Student: A tyrosine on a strand of the target lies amid this site, flanked by leucines and a glycine. The target is the FAD subunit of Clostridium nicotinate dehydrogenase: MVEGYLPKDLDDALKVLNEKDVIIYAGGTDLMVRNKNAASLLPKFDKNLLYVGHLKELKEINVLEDSLEIGSACTLSSLLRSEKTPESLKESIRQIASPAIRNMGTIGGNICNASPAGDTLPILYALDAKLKLVSENSSREVHIEDFILGPRKIILERTEILKSIIIPKAGLNKLYYEKVGARKASAISKLSFIGLAEVKEGRVKDIRIAIGSVAPKVVRVREAEDFIKEKNLEDIKSQMGEIYKIYSKEIVPIDDQRSTAVYRKTVALRLIQYFLNTKI

The starting design is a 70-residue minibinder: NLLEELIEEYKGLFDSDEGKEIFEEFLEVAKNGDAEKVQKFFKKANPKINQEQVIAFFILFHVFQQEAEQ

A model of the two together, with the target as the first chain:
Amino acid sequence: MVEGYLPKDLDDALKVLNEKDVIIYAGGTDLMVRNKNAASLLPKFDKNLLYVGHLKELKEINVLEDSLEIGSACTLSSLLRSEKTPESLKESIRQIASPAIRNMGTIGGNICNASPAGDTLPILYALDAKLKLVSENSSREVHIEDFILGPRKIILERTEILKSIIIPKAGLNKLYYEKVGARKASAISKLSFIGLAEVKEGRVKDIRIAIGSVAPKVVRVREAEDFIKEKNLEDIKSQMGEIYKIYSKEIVPIDDQRSTAVYRKTVALRLIQYFLNTKI
Amino acid sequence: NLLEELIEEYKGLFDSDEGKEIFEEFLEVAKNGDAEKVQKFFKKANPKINQEQVIAFFILFHVFQQEAEQ
Repeated sequence: MVEGYLPKDLDDALKVLNEKDVIIYAGGTDLMVRNKNAASLLPKFDKNLLYVGHLKELKEINVLEDSLEIGSACTLSSLLRSEKTPESLKESIRQIASPAIRNMGTIGGNICNASPAGDTLPILYALDAKLKLVSENSSREVHIEDFILGPRKIILERTEILKSIIIPKAGLNKLYYEKVGARKASAISKLSFIGLAEVKEGRVKDIRIAIGSVAPKVVRVREAEDFIKEKNLEDIKSQMGEIYKIYSKEIVPIDDQRSTAVYRKTVALRLIQYFLNTKI
Repeated sequence: NLLEELIEEYKGLFDSDEGKEIFEEFLEVAKNGDAEKVQKFFKKANPKINQEQVIAFFILFHVFQQEAEQ
């Protein structure tokens, strides 16, 4: 016998989670579409189900002094409607398949699913997102890069709930988003590229490049970003070879089919050069 | 509309006379998004429903909440 629970508030949800063996259900891993193919996303569990999508404490969007805090149960559509949501995050959300999927899916569910093809992860990596994890008696903040261990593998403990996503404020004034289908290996693979920068008087004050669907995790190469920081645009162009070498060394593509992996890496490196040459 | 389509699709999971009554009660209770009423509904319904029916109700409630927020 499987029971459904709707807790009264976050404290009640954490109590249920601590006392019972439950699966959290909030929309993100339960995306439903109009056709019945979405029913294949309803795996059969031996566990009880805990709904948290109604909890006001998980649906808030708070502008703080140096950051934005987004509740984990905020739907993707609600983030698009909010004036508080950064345009860079909105651009990534708009690339997700349909309005119906955006209405059902939550940002917390997208993160916890940890899909290598997840469209929201690259932008969250680029925005330096932190995740607030709560349990009955404690809380912790972790960087999204440390939260996701690999495809569909996360550090969330059984008694923890992802409460919120914390996005630090930044002076980023350059945005480039690109989504590219892989050509061969007979599989459609979509590569996501996010380039963010703060460029002031021809000098790069901040640079962030995140690439999804090339490797098991979102690729972000801090060594390369640190090399680019504080350079003017002429020096970046003249030193493109060194930047390429750093990225080429660190991008290790997924390879069940060698030609597909080579293609993904080639496209990623071309998009990096394109962004640095033309968009900053 | 997505909600109407899901209601029509999921009512088929509740084919018995008792199941139809449970489904109709859920729709009445959930239409305004009142979580306390839905919580009380699940306490009563849990012994009489299976996992697939629980998931269907969670999906419907999720959509009801999205419409109430607009």

Tutor: That residue is the target's Tyr51, which faces the binder's fourth helix. Every structure here is modelled, and every effect on binding is computed rather than measured.

Student: Trial 1 makes Q39R and N46K. What do they replace?

Tutor: Binder Gln39, in helix 3, packs against target Leu6 and hydrogen-bonds to its backbone. Loop residue Asn46 touches target Glu3 and bonds to the Gly4 backbone. The pair is predicted to stabilize the complex and becomes the current lead. Arg39 lies along target Leu6 and Lys8, while Lys46 keeps the Gly4 bond. Arginine's longer reach may help, though neither substitution is isolated.

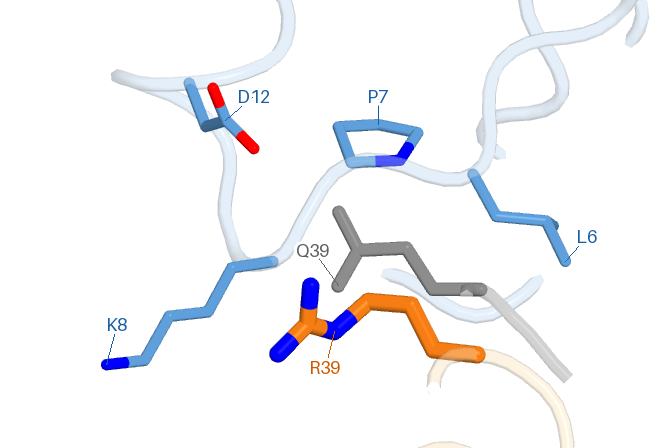
Q39R beside target Leu6 and Lys8, with the old side chain gray, the new one orange and target residues blue. The close-ups each come from a single predicted structure, whose polar contacts are dashed; the text counts only contacts that most of the models share.

Student: Trial 2 brings I59T, H62F and Q65R, all in helix 4.

Tutor: Binder Ile59 only grazes the target. His62 contacts target Gly27 and hydrogen-bonds to Tyr51 and the Met104 backbone; binder Gln65 also bonds to Tyr51. These substitutions are predicted to destabilize the complex greatly, and no reliable pose emerges. Phenylalanine cannot make histidine's hydrogen bonds, which is one possible cause.

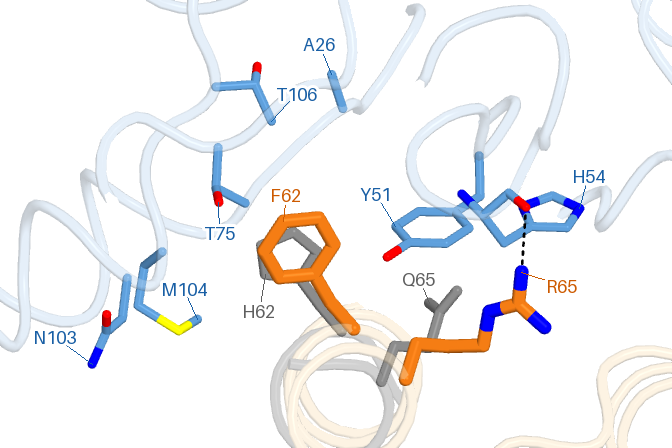
H62F and Q65R near target Tyr51, His54 and Met104.

Student: What about E9I and L13W in trial 3?

Tutor: In helix 1, Glu9 brushes target Leu41 and Leu13 rests on target Leu42. The pair is predicted to destabilize the complex. Ile9 reaches target Ala39 and Trp13 stays on Leu42, but binder Tyr10 loses that leucine, perhaps crowded out by tryptophan.

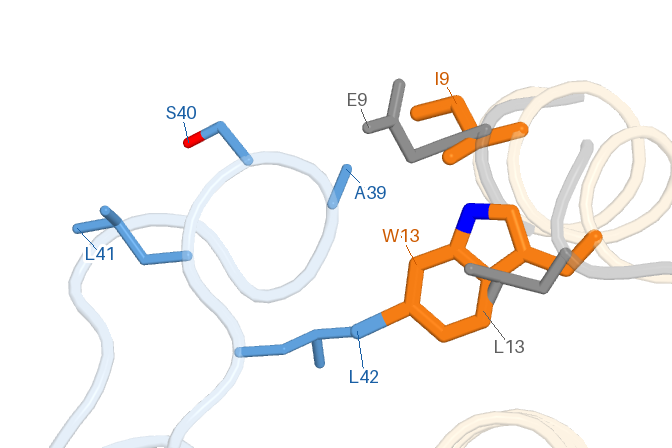
E9I and L13W beside target Ala39 and Leu42.

Student: Trial 4 changes two phenylalanines, with F42W and F61L.

Tutor: Phe42, in helix 3, covers target Gly4 and Leu6; Phe61, in helix 4, meets target Leu6, Tyr51 and His54. Replacing both is predicted to destabilize the complex. Trp42 adds a bond to the Gly4 backbone, but Leu61 reaches only Tyr51, so lost packing probably outweighs the gain.

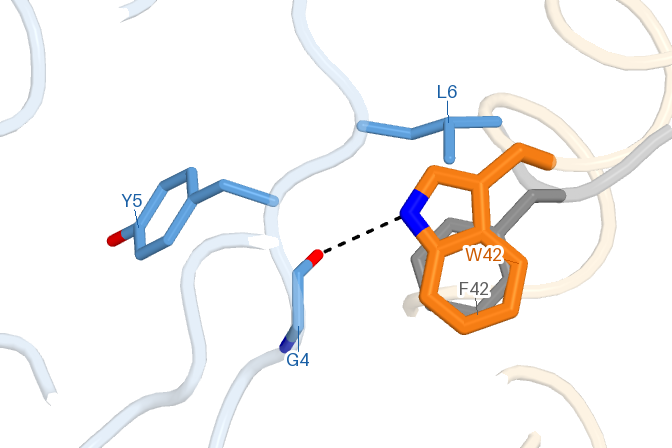
F42W against target Gly4 and Leu6.

Student: And P47G with I49L in trial 5?

Tutor: Neither of these binder loop residues has a steady contact. The substitutions are predicted to stabilize the complex and join the current lead. Gly47 now hydrogen-bonds through its backbone to target Glu3, and binder Leu49 pairs backbone to backbone with target Val2, although Lys46 loses its Gly4 bond. Removing the rigid proline may let the loop settle alongside the target's first residues.

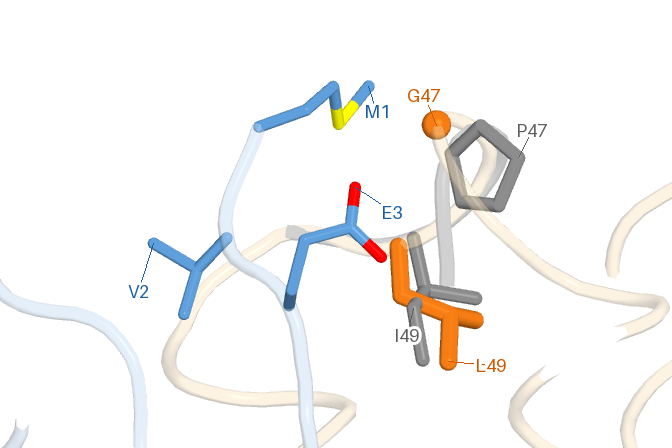
P47G and I49L near target Val2 and Glu3, with the old binder overlaid on the new pose.

Student: Trial 6 combines K46Y and H62L.

Tutor: Lys46 leans on target Glu3, and His62 bonds to target Tyr51 and Met104. This variant is predicted to destabilize the complex severely. Tyr46 still touches Glu3, whereas Leu62 retains only packing against Met104. Losing histidine's hydrogen bonds is the likelier cause, consistent with trial 2.

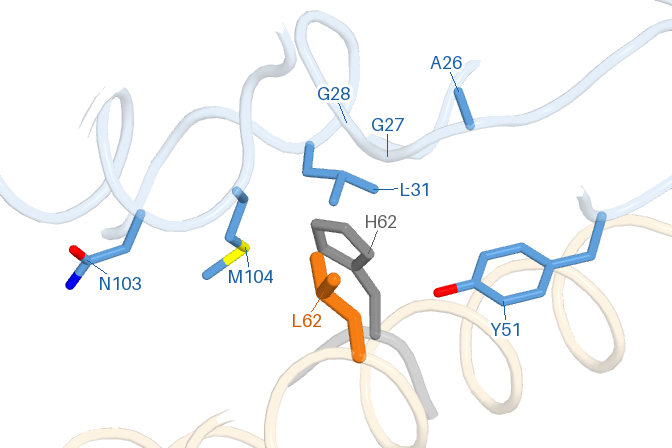
H62L among target Gly27, Tyr51 and Met104.

Student: How do R39Y and F58I fare in trial 7?

Tutor: Arg39 lies on target Leu6 and Lys8. Phe58, in helix 4, nestles among target Gly4, Leu6, Tyr25, Leu49, Leu50 and Tyr51. A large destabilization is predicted. Tyr39 keeps arginine's partners, but Ile58 holds only the tyrosines, and the binder shifts. A short, branched side chain probably cannot fill the ring's space.

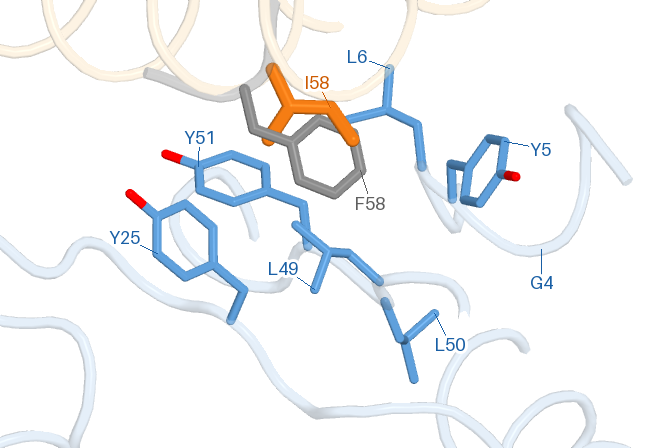
F58I among target Leu6, Tyr25, Leu49 and Tyr51.

Student: Trial 8 pairs V54F with F58L.

Tutor: Val54, one turn from Phe58 and its pocket, touches target Val2 and Leu49. The pair is predicted to destabilize the complex. Phe54 meets target Gly4 and Leu49, while Leu58, like isoleucine, keeps only the tyrosines. A neighbouring ring apparently cannot make up for the one removed.

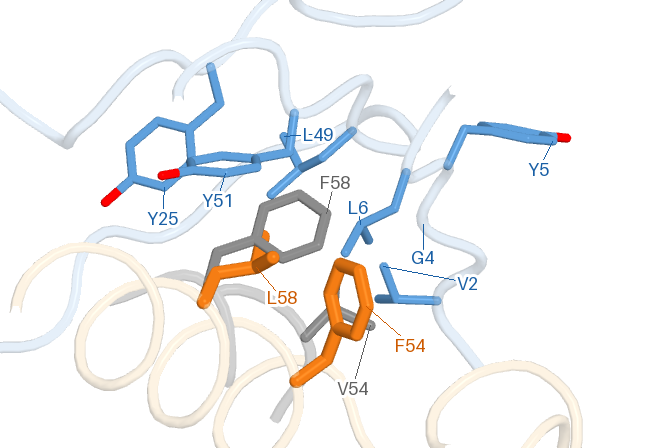
F58L and V54F near target Gly4, Tyr25, Leu49 and Tyr51.

Student: What happens with R39Q and I59T in trial 9?

Tutor: Arg39 spans target Leu6 and Lys8, and Ile59 skims target Tyr25 and Met104. Changing them is predicted to destabilize the complex. Gln39 hydrogen-bonds to the Leu6 backbone and Thr59 to Tyr25, yet binder Ala35, Phe42 and Phe58 each lose some packing. The new bonds may not repay that loss and the cost of stripping water from polar groups.

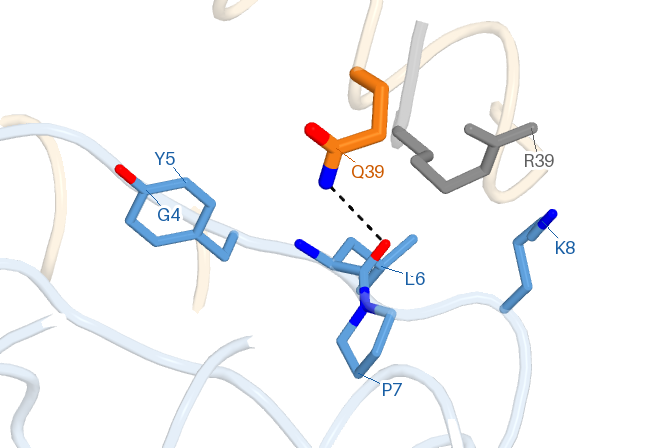
R39Q beside target Leu6, Pro7 and Lys8.

Student: Trial 10 makes L13R, F42V and K48H.

Tutor: Binder Leu13 now has no steady contact, Lys48 grazes target Met1, and Phe42 covers target Gly4 and Leu6. The set is predicted to destabilize the complex strongly. Arg13 reaches target Leu42, but Val42 scarcely meets Gly4, His48 has no lasting partner, and the loop's bonds to target Val2 and Glu3 disappear. Glycine leaves room for a broad ring, which may also brace the loop.

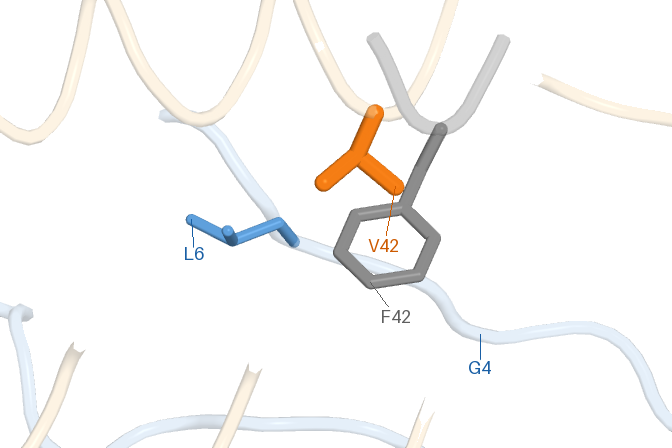
F42V opposite target Gly4 and Leu6.

Student: And K46Y, Q51K and F61V in trial 11?

Tutor: Lys46 touches target Glu3, and Phe61 touches target Leu6 and Tyr51. Binder Gln51, in helix 4, bonds to the backbones of target Phe45 and Lys47. These substitutions are predicted to destabilize the complex greatly. With no dependable pose, the missing amide bonds and ring packing are only suspects.

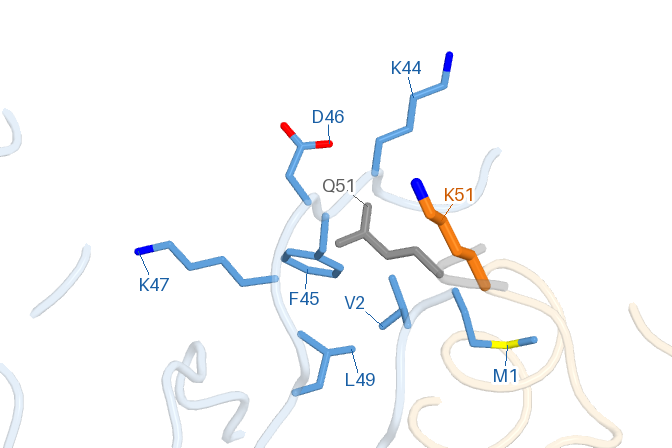
Q51K near target Val2, Phe45 and Lys47.

Student: Trial 12 introduces E9K, A35P and Q65I.

Tutor: Glu9 brushes target Asn35. Binder Ala35, in helix 3, and Gln65 both touch target His54, and Gln65 bonds to Tyr51. The trio is predicted to stabilize the complex and enters the current lead. Lys9 has no steady contact, Pro35 keeps His54, and Ile65 packs against Tyr51 and His54. Binder Arg39 also gains bonds to the target's Leu6 and Pro7 backbones. Nonpolar packing at 65 or stiffening by proline could contribute, but their shares are unknown.

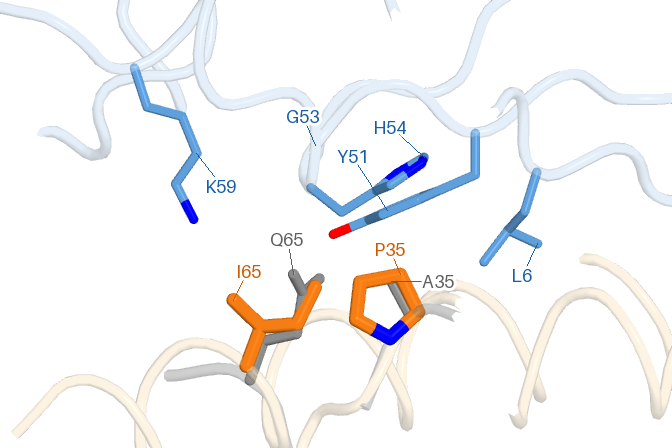
Q65I and A35P around target Tyr51 and His54.

Student: What of K46R, F61Y and E69K in trial 13?

Tutor: Lys46 meets target Glu3, Phe61 meets target Leu6 and Tyr51, and Glu69, late in helix 4, forms a salt bridge with target Lys59. The combination is predicted to destabilize the complex. Arg46 gains a salt bridge to Glu3 and Tyr61 adds target His54, but the Lys59 bridge goes, as does Phe58's contact with Leu6. The charge reversal plausibly outweighs the gains.

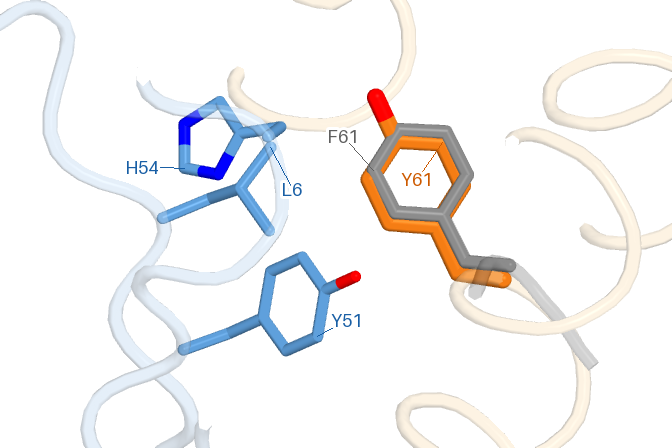
F61Y beside target Leu6, Tyr51 and His54.

Student: Trial 14 has E21R and N32D.

Tutor: Neither Glu21, in helix 2, nor loop residue Asn32 steadily touches the target. The complex's stability is predicted to stay about the same, so the current lead stands. The replacements also lack steady contacts, which probably explains it.

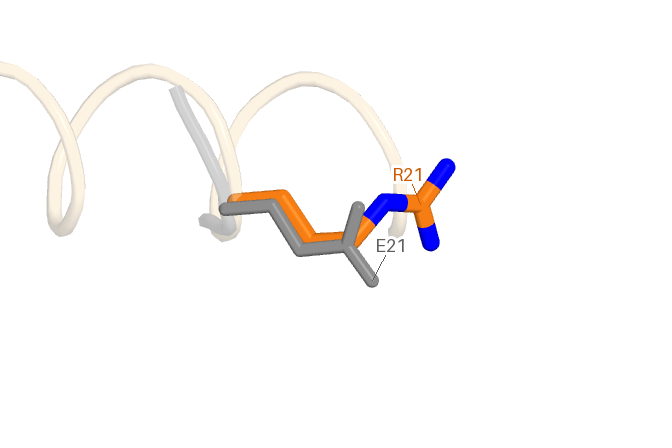
E21R, with no target residue close enough to draw.

Student: How about F42N, V54H and F61M in trial 15?

Tutor: All three originals supply nonpolar packing: Phe42 on target Gly4 and Leu6, Val54 on target Val2 and Leu49, and Phe61 on target Leu6 and Tyr51. Replacing them is predicted to destabilize the complex sharply. No trustworthy pose results, but polar asparagine and histidine probably suit this greasy surface poorly.

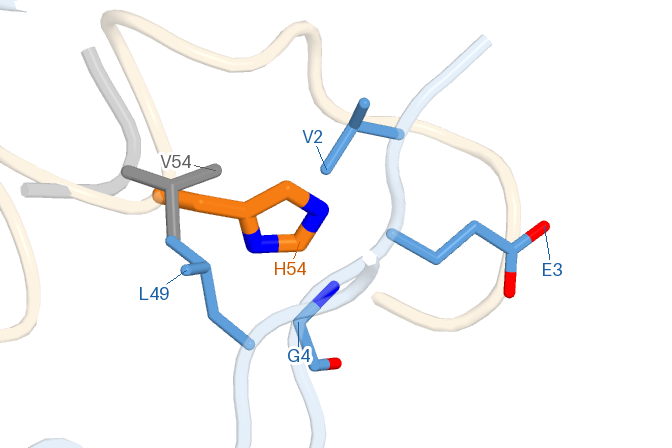
V54H near target Val2, Gly4 and Leu49.

Student: Trial 16 makes G47L and Q66F.

Tutor: Gly47's backbone bonds to target Glu3, while Gln66, in helix 4, skims target Thr75 and Asn103. The pair is predicted to destabilize the complex. Phe66 packs against Asn103, but Leu47 loses the backbone bond, perhaps because the loop needs glycine's flexibility.

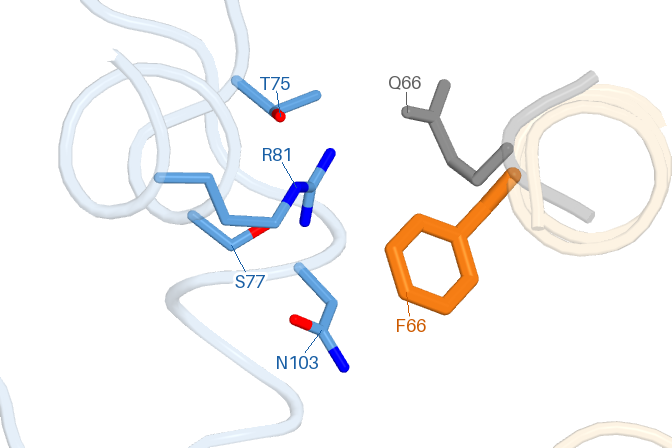
Q66F beside target Thr75 and Asn103.

Student: Which design comes out best overall?

Tutor: The one from trial 12, carrying E9K, A35P, Q39R, N46K, P47G, I49L and Q65I. Together they are predicted to stabilize the complex greatly relative to the start, with a confidently modelled interface: NLLEELIEKYKGLFDSDEGKEIFEEFLEVAKNGDPEKVRKFFKKAKGKLNQEQVIAFFILFHVFIQEAEQ

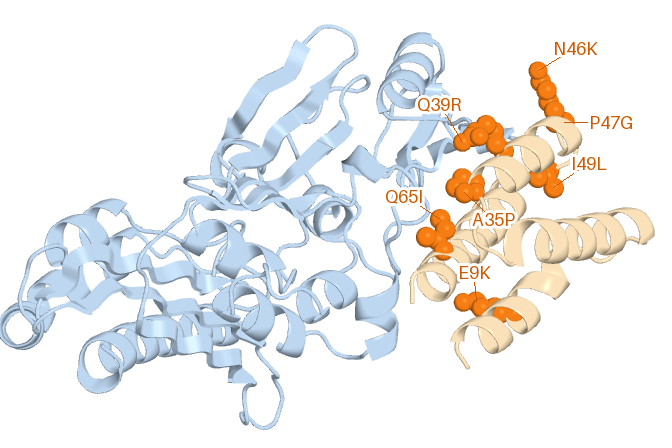
The final complex, with the target pale blue, the binder pale orange and side chains that differ from the start as orange spheres.

Student: So what does this target want from a binder?

Tutor: Since substitutions come in groups, individual roles remain inferences. The predictions favor phenylalanines at binder positions 42, 58 and 61, covering the target's Gly4, Leu6 and Tyr51, with binder His62 bonding to target Tyr51 and the Met104 backbone. Around that core, they favor the binder's nonpolar Pro35, Val54, Ile59 and Ile65, its Arg39 and Gln51 for bonds to the target backbone, and an acidic residue at 69 facing target Lys59. A binder loop with Gly47 and Leu49 adds backbone bonds to target Glu3 and Val2. The predictions argue against shrinking the rings, making position 62 nonpolar, putting polar groups on the hydrophobic patch, adding bulk at 47 or reversing the charge at 69.